Target, the nitrite reductase small subunit NirD from Shewanella: MSWINICDEKALPSFGGIAAWIENRAIAIFNLKEQGLFAICNTDPATGVSLLSRGLICELEGDIFVASPLHKQHYSLTNGQCIEDANLSVLLYRVRCENGRVWVQPTSEAIDSLSSGS

Starting minibinder, 92 residues: EYYILEQVHPIVEIDGDEYLLVISKAIGQDLFMVELINLTKNPERIYSDLGPDLPPLTDEQKAAIKKAFDLIKNGASEEEIKEAVKEILKLL

The site centred on the NirD strand from Ile18 to Ile22, which paired with the binder's first strand through backbone hydrogen bonds at target Ala19 and Trp21. The binder also reached a target loop carrying Val49 and Ser50, the helical Ser53 and Arg54, and Leu70 in another loop.

All structures and binding effects described here were computed, not measured. Each step mutated the running best, initially the starting design.

## Step 1: positions 5 and 45

In p.Leu5Tyr/p.Arg45Pro, the replaced leucine had paired its backbone with target Ala19 and rested against Ala19, Ala20 and Trp21. The arginine had no lasting target contact. The predicted verdict was a large loss. No reliable complex emerged. Tyrosine may have been too bulky, or proline may have disrupted the binder's fifth strand.

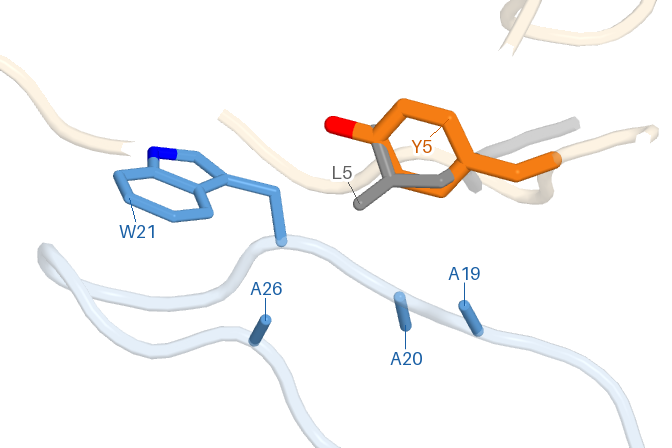
p.Leu5Tyr beside target Ala19, Ala20 and Trp21, with the old side chain gray, the new one orange and target residues blue. Dashes in these pictures mark polar contacts in a single prediction; some don't hold up in repeat predictions, and the text doesn't count them.

## Step 2: positions 47 and 52

The pair p.Tyr47Ser/p.Pro52Ser replaced a strand tyrosine without a consistent target partner and a loop proline touching target Asn24. The variant was expected to bind less tightly than the running best. It could not be placed with confidence, and either serine might have loosened the binder's fold.

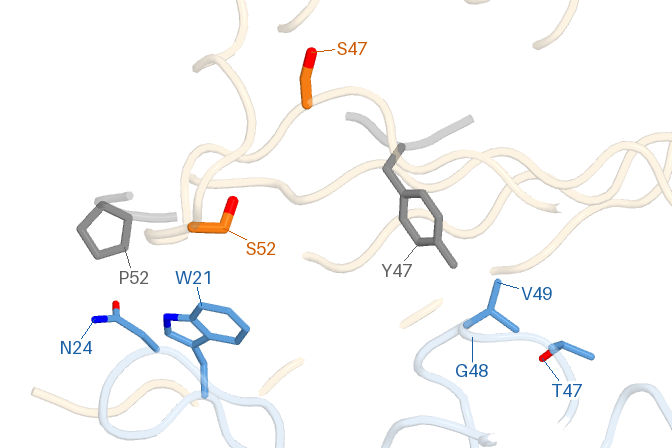
p.Tyr47Ser/p.Pro52Ser laid onto the earlier pose, with target Trp21, Asn24 and Val49.

## Step 3: positions 7 and 35

Before p.Gln7Thr/p.Glu35Arg, binder Gln7 hydrogen-bonded to target Asn42, Ser53 and the Ser50 backbone, and leaned on Arg54. Binder Glu35 touched target Val49 and Ser50, bonding to the latter's backbone. Relative to the running best, the mutations left the predicted association about the same and were not kept.

Thr7 retained only the contact with target Arg54, while Arg35 touched target Val49 and bonded to the Gly48 backbone, perhaps offsetting the lost bonds.

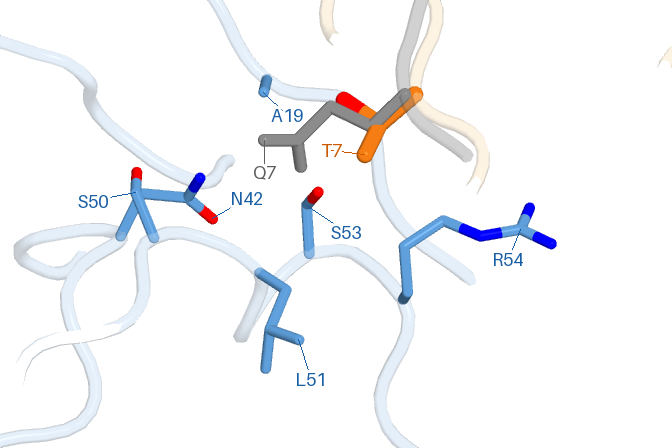
p.Gln7Thr among target Asn42, Ser50, Ser53 and Arg54.

## Step 4: positions 5 and 52

Next, p.Leu5Val/p.Pro52Tyr changed the leucine lying over target Ala19 to Trp21 and the proline beside target Asn24. Given these mutations, the model expected greatly diminished binding. It found no dependable arrangement. The shorter, branched valine possibly covered the target strand poorly, though the tyrosine could also have been responsible.

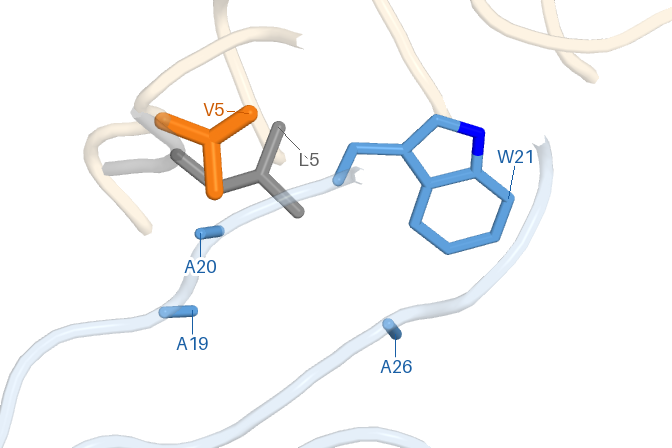
p.Leu5Val beside target Ala19, Ala20 and Trp21.

## Step 5: positions 4 and 7

With p.Ile4Ala/p.Gln7Trp, the binder exchanged an isoleucine nestled against target Ile6 and Ile18 and the glutamine bonded to target Asn42, Ser50 and Ser53. Once the binder acquired both, the complex was predicted to be far less stable. Its geometry was uncertain, but lost hydrophobic packing and a large ring crowding a polar site were both plausible causes.

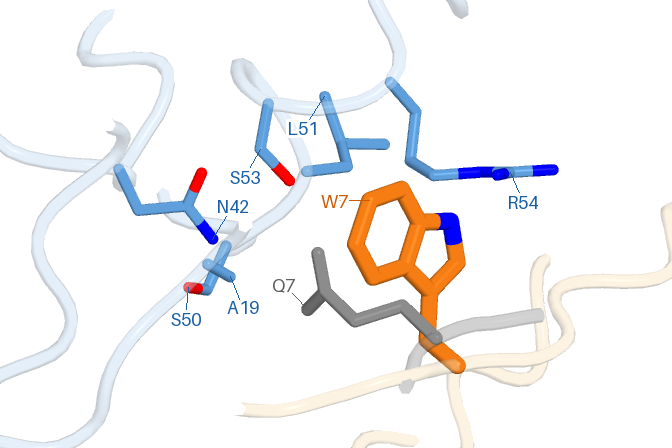
p.Gln7Trp laid onto the earlier pose, among target Asn42, Ser50, Ser53 and Arg54.

## Step 6: positions 2 and 45

In p.Tyr2Arg/p.Arg45Phe, the outgoing tyrosine had touched target Ile4, Asn5, Ile6 and Ile22 and bonded to the Asn5 backbone. Binder Arg45 had no regular target partner. The computed verdict was neutral, and the starting design stayed.

Arg2 kept the bond and the contacts with target Ile4 and Asn5, which may have sufficed. Phe45 formed no lasting contact with NirD.

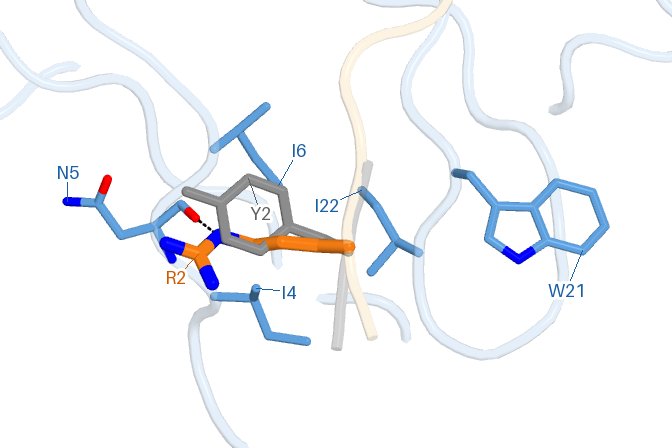
p.Tyr2Arg beside target Ile4, Asn5, Ile6 and Ile22.

## Step 7: positions 20 and 37

The mutations p.Leu20Val/p.Ile37Lys altered strand residues that touched target Leu70 and Val49, respectively. This variant was expected to bind more tightly than the running best, and replaced it.

Val20 still reached target Leu70, while Lys37 lay against target Thr47 and hydrogen-bonded to its backbone. Binder His9 and Val22 gained contact with target Leu51, and binder Ile11 with target Leu70. The smaller valine may have let the surfaces settle closer, and lysine's long side chain suited a backbone carbonyl, but their contributions were not separated.

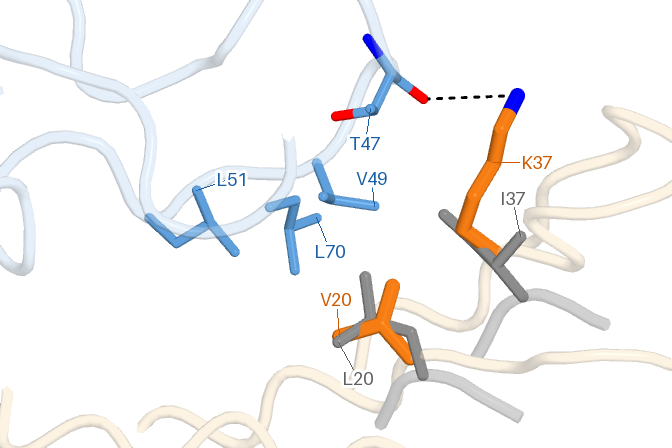
p.Leu20Val/p.Ile37Lys with target Thr47, Val49, Leu51 and Leu70.

## Step 8: positions 44 and 52

Before p.Glu44Val/p.Pro52Gly, the glutamate only grazed target Thr47 and Gly48, and the proline rested on target Asn24. Relative to the running best, the pair strengthened the predicted association and was carried forward.

Val44 merely brushed the target loop, but the backbones of binder Gly52 and Gln7 now bonded to target Asn24 and Arg54, respectively. Glycine's flexibility may have allowed a better fit, although removing the glutamate's charge could also have helped.

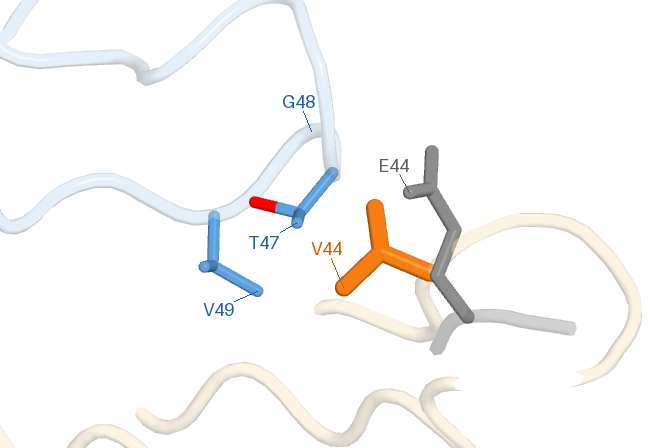
p.Glu44Val near target Thr47, Gly48 and Val49.

## Step 9: positions 1 and 44

The pair p.Glu1Arg/p.Val44Leu changed two peripheral residues, the first skimming target Trp21 to Glu23 and the second target Thr47 to Val49. Given both mutations, the model expected improved binding, and the variant became the running best.

Leu44 settled against target Gly48, and binder Lys37 regained its apparently intermittent bond to the target Thr47 backbone. Leucine's extra reach probably helped. Arg1 remained marginal, though its charge may have complemented target Glu23.

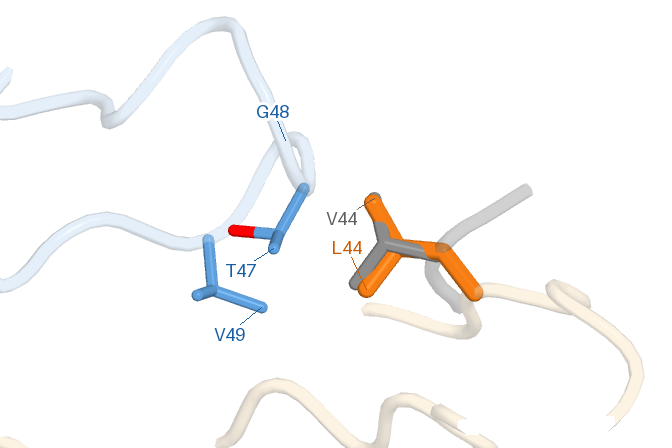
p.Val44Leu near target Thr47, Gly48 and Val49.

## Step 10: positions 5 and 35

In p.Leu5Ser/p.Glu35Asn, the old residues had covered target Ala19 and Trp21, and target Val49 and Ser50, respectively. With these mutations in the binder, the modelled complex was far less stable. No trustworthy placement resulted. Serine presumably offered too little nonpolar surface, and asparagine may have fallen short of the target Ser50 backbone.

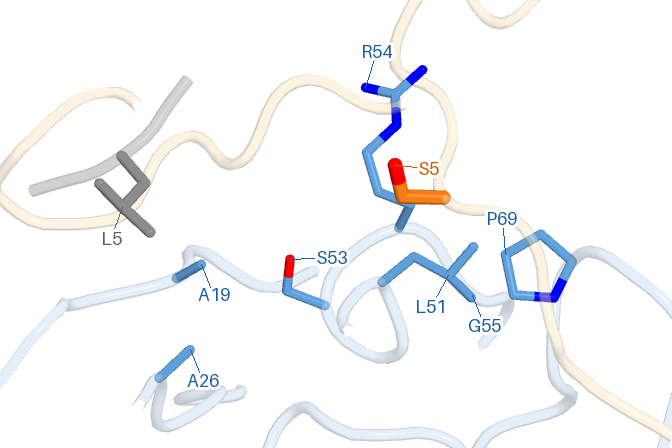
p.Leu5Ser laid onto the earlier pose, with target Ala19, Ala26, Ser53 and Arg54.

## Step 11: positions 4 and 5

The adjacent mutations p.Ile4Leu/p.Leu5Ala replaced the isoleucine against target Ile6 and Ile18 and the leucine against target Ala19 and Trp21. The predicted verdict was a large loss.

Leu4 left target Ile6, touching Cys7, Ile18 and Ala20. Ala5 kept the strand pairing and the contact with target Trp21 but no longer packed against Ala19. Hydrogen bonds from binder His9, Leu50 and Gly52 also vanished, suggesting that side-chain fit on this strand helped position the rest of the interface.

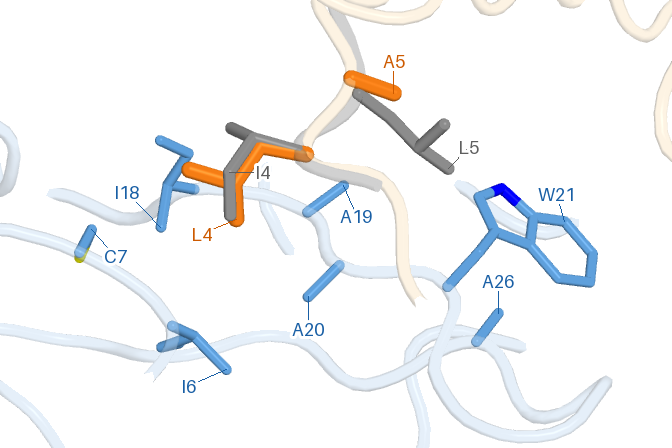
p.Ile4Leu/p.Leu5Ala with target Ile6, Cys7, Ile18, Ala19 and Trp21.

## Step 12: positions 20 and 35

Before p.Val20Phe/p.Glu35Gln, the valine touched target Leu70 and the glutamate engaged target Val49 and Ser50. The variant was expected to bind less tightly than the running best.

Gln35 preserved the glutamate's contacts, and Phe20 spread across target Val49, Leu51 and Leu70. However, binder Ile11 left target Leu70, and binder His9 and Lys37 lost their hydrogen bonds. The ring may have gained its contacts at its neighbours' expense.

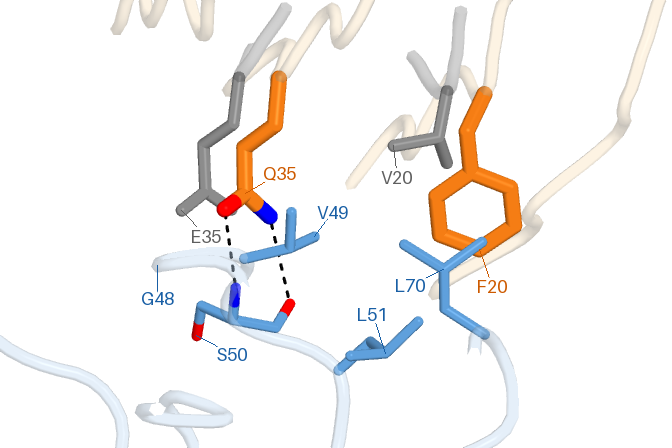
p.Val20Phe/p.Glu35Gln with target Val49, Ser50, Leu51 and Leu70.

## Step 13: positions 35 and 39

Next, p.Glu35His/p.Leu39Tyr replaced the glutamate bonded to the target Ser50 backbone and a loop leucine that scarcely reached target Thr47 and His71. Relative to the running best, this weakened the computed association.

Tyr39 met target His71, and His35 stayed against target Val49 and Ser50. The bonds to the target's Ser50 and Thr47 backbones disappeared, which likely outweighed the added packing.

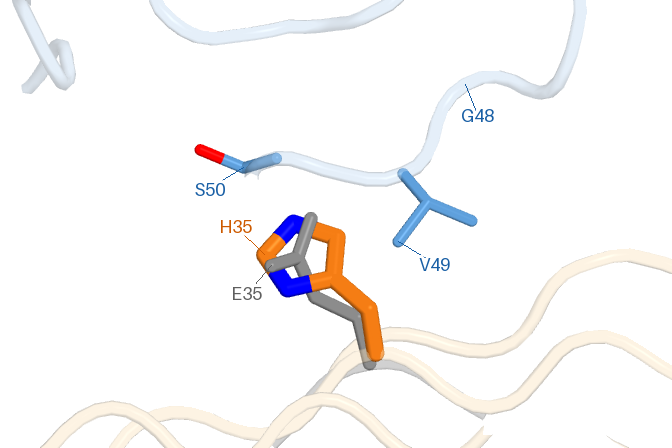
p.Glu35His beside target Gly48, Val49 and Ser50.

## Step 14: positions 35 and 50

The pair p.Glu35Gln/p.Leu50Pro changed the same glutamate and a loop leucine that held target Trp21 through packing and a backbone hydrogen bond. Given these mutations, the model expected diminished binding.

Gln35 bonded to the target's Gly48 and Ser50 backbones. Pro50 still touched target Trp21 but lost the bond, and binder Gly52 lost its bond to target Asn24. Proline, rigid and lacking an amide hydrogen, may have distorted the loop, though glutamine could have contributed.

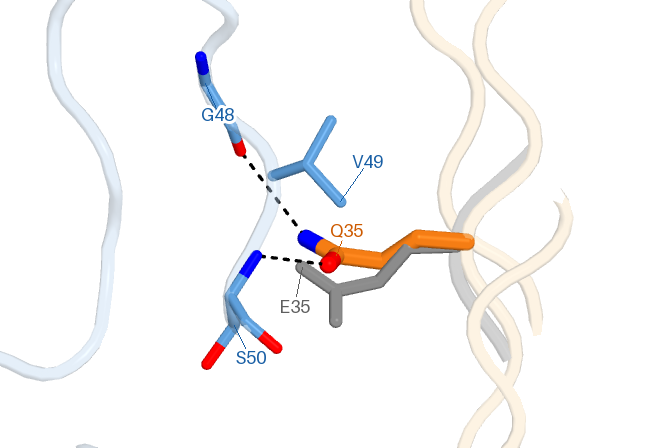
p.Glu35Gln beside target Gly48, Val49 and Ser50.

## Step 15: positions 7 and 50

In p.Gln7Tyr/p.Leu50Gln, the original glutamine had bonded to target Asn42, Ser50, Ser53 and Arg54, and the leucine to target Trp21. Once the binder acquired the pair, the complex was predicted to be far less stable.

Tyr7 lay against target Ala19 and Arg54 but bonded only to Asn42, while Gln50 touched target Trp21 without bonding. Because the smaller threonine had been tolerated in step 3, crowding at position 7 seemed likelier than its lost bonds alone.

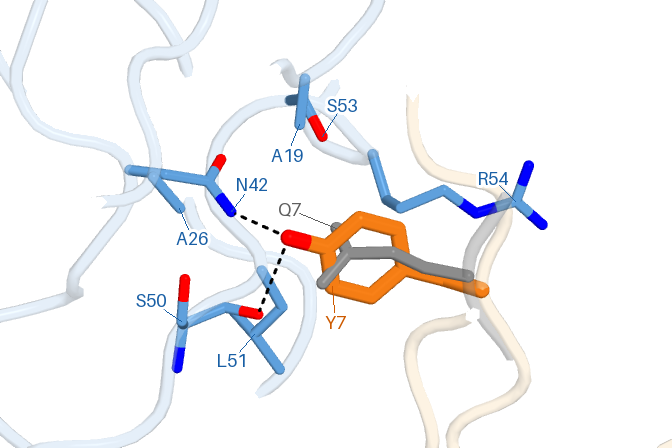
p.Gln7Tyr among target Ala19, Asn42, Ser53 and Arg54.

## Step 16: positions 4 and 20

Before p.Ile4Leu/p.Val20Phe, the isoleucine bridged target Ile6 and Ile18, and the valine met target Leu70. The modelled verdict was a loss.

Leu4 kept only target Ile18. Phe20 again covered target Val49, Leu51 and Leu70, while binder Gln7 and His9 lost their bonds to target Arg54. Both mutations preserved hydrophobicity, so shape was the probable difficulty.

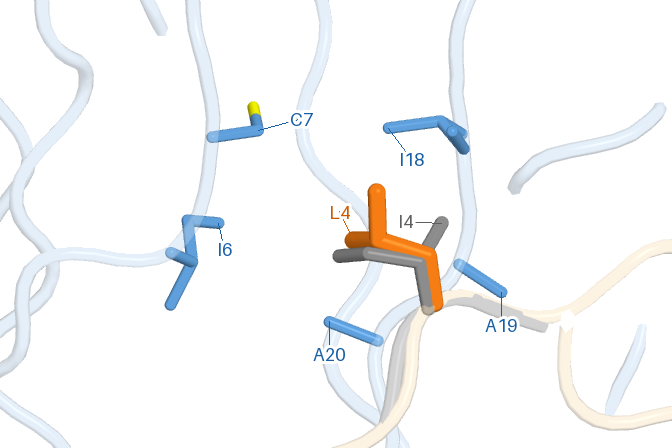
p.Ile4Leu beside target Ile6, Cys7 and Ile18.

## The resulting design

The best design came from step 9 and carried p.Glu1Arg/p.Leu20Val/p.Ile37Lys/p.Glu44Leu/p.Pro52Gly. It was predicted to bind far better than the start, with a confidently modelled interface.

Its sequence: RYYILEQVHPIVEIDGDEYVLVISKAIGQDLFMVELKNLTKNPLRIYSDLGGDLPPLTDEQKAAIKKAFDLIKNGASEEEIKEAVKEILKLL

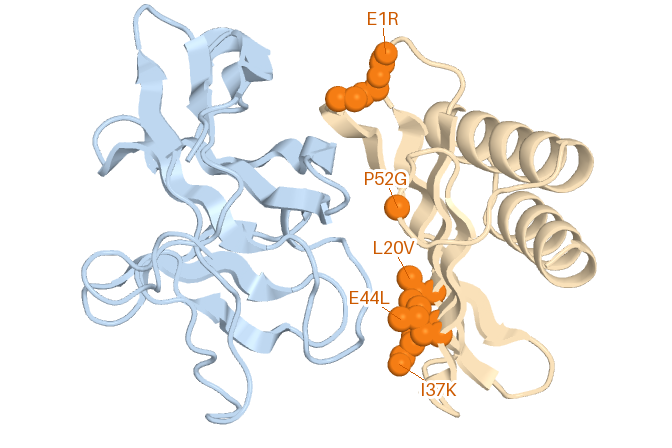
The whole final complex, with NirD pale blue, the binder pale orange and side chains differing from the start as orange spheres.

The predictions favored a binder strand paired with target Ala19 and Trp21 through binder Leu5 and Tyr3. Along that strand, they favored isoleucine at position 4 against target Ile6 and Ile18, leucine at 5, and a modestly sized polar residue such as glutamine at 7.

Around this core, they favored a compact valine at 20 against target Leu70, glutamate at 35 and lysine at 37 bonding to the target loop's backbone, and leucine at 44 over target Gly48. Binder Leu50 and Gly52 supplied backbone bonds to target Trp21 and Asn24.

They disfavored variants that replaced binder Ile4, Leu5 or Leu50, or put aromatic rings at 7 or 20. At 35, only arginine, alongside threonine at 7, was a tolerated replacement. Because every mutation was tried with a partner, each single-position preference remained an inference.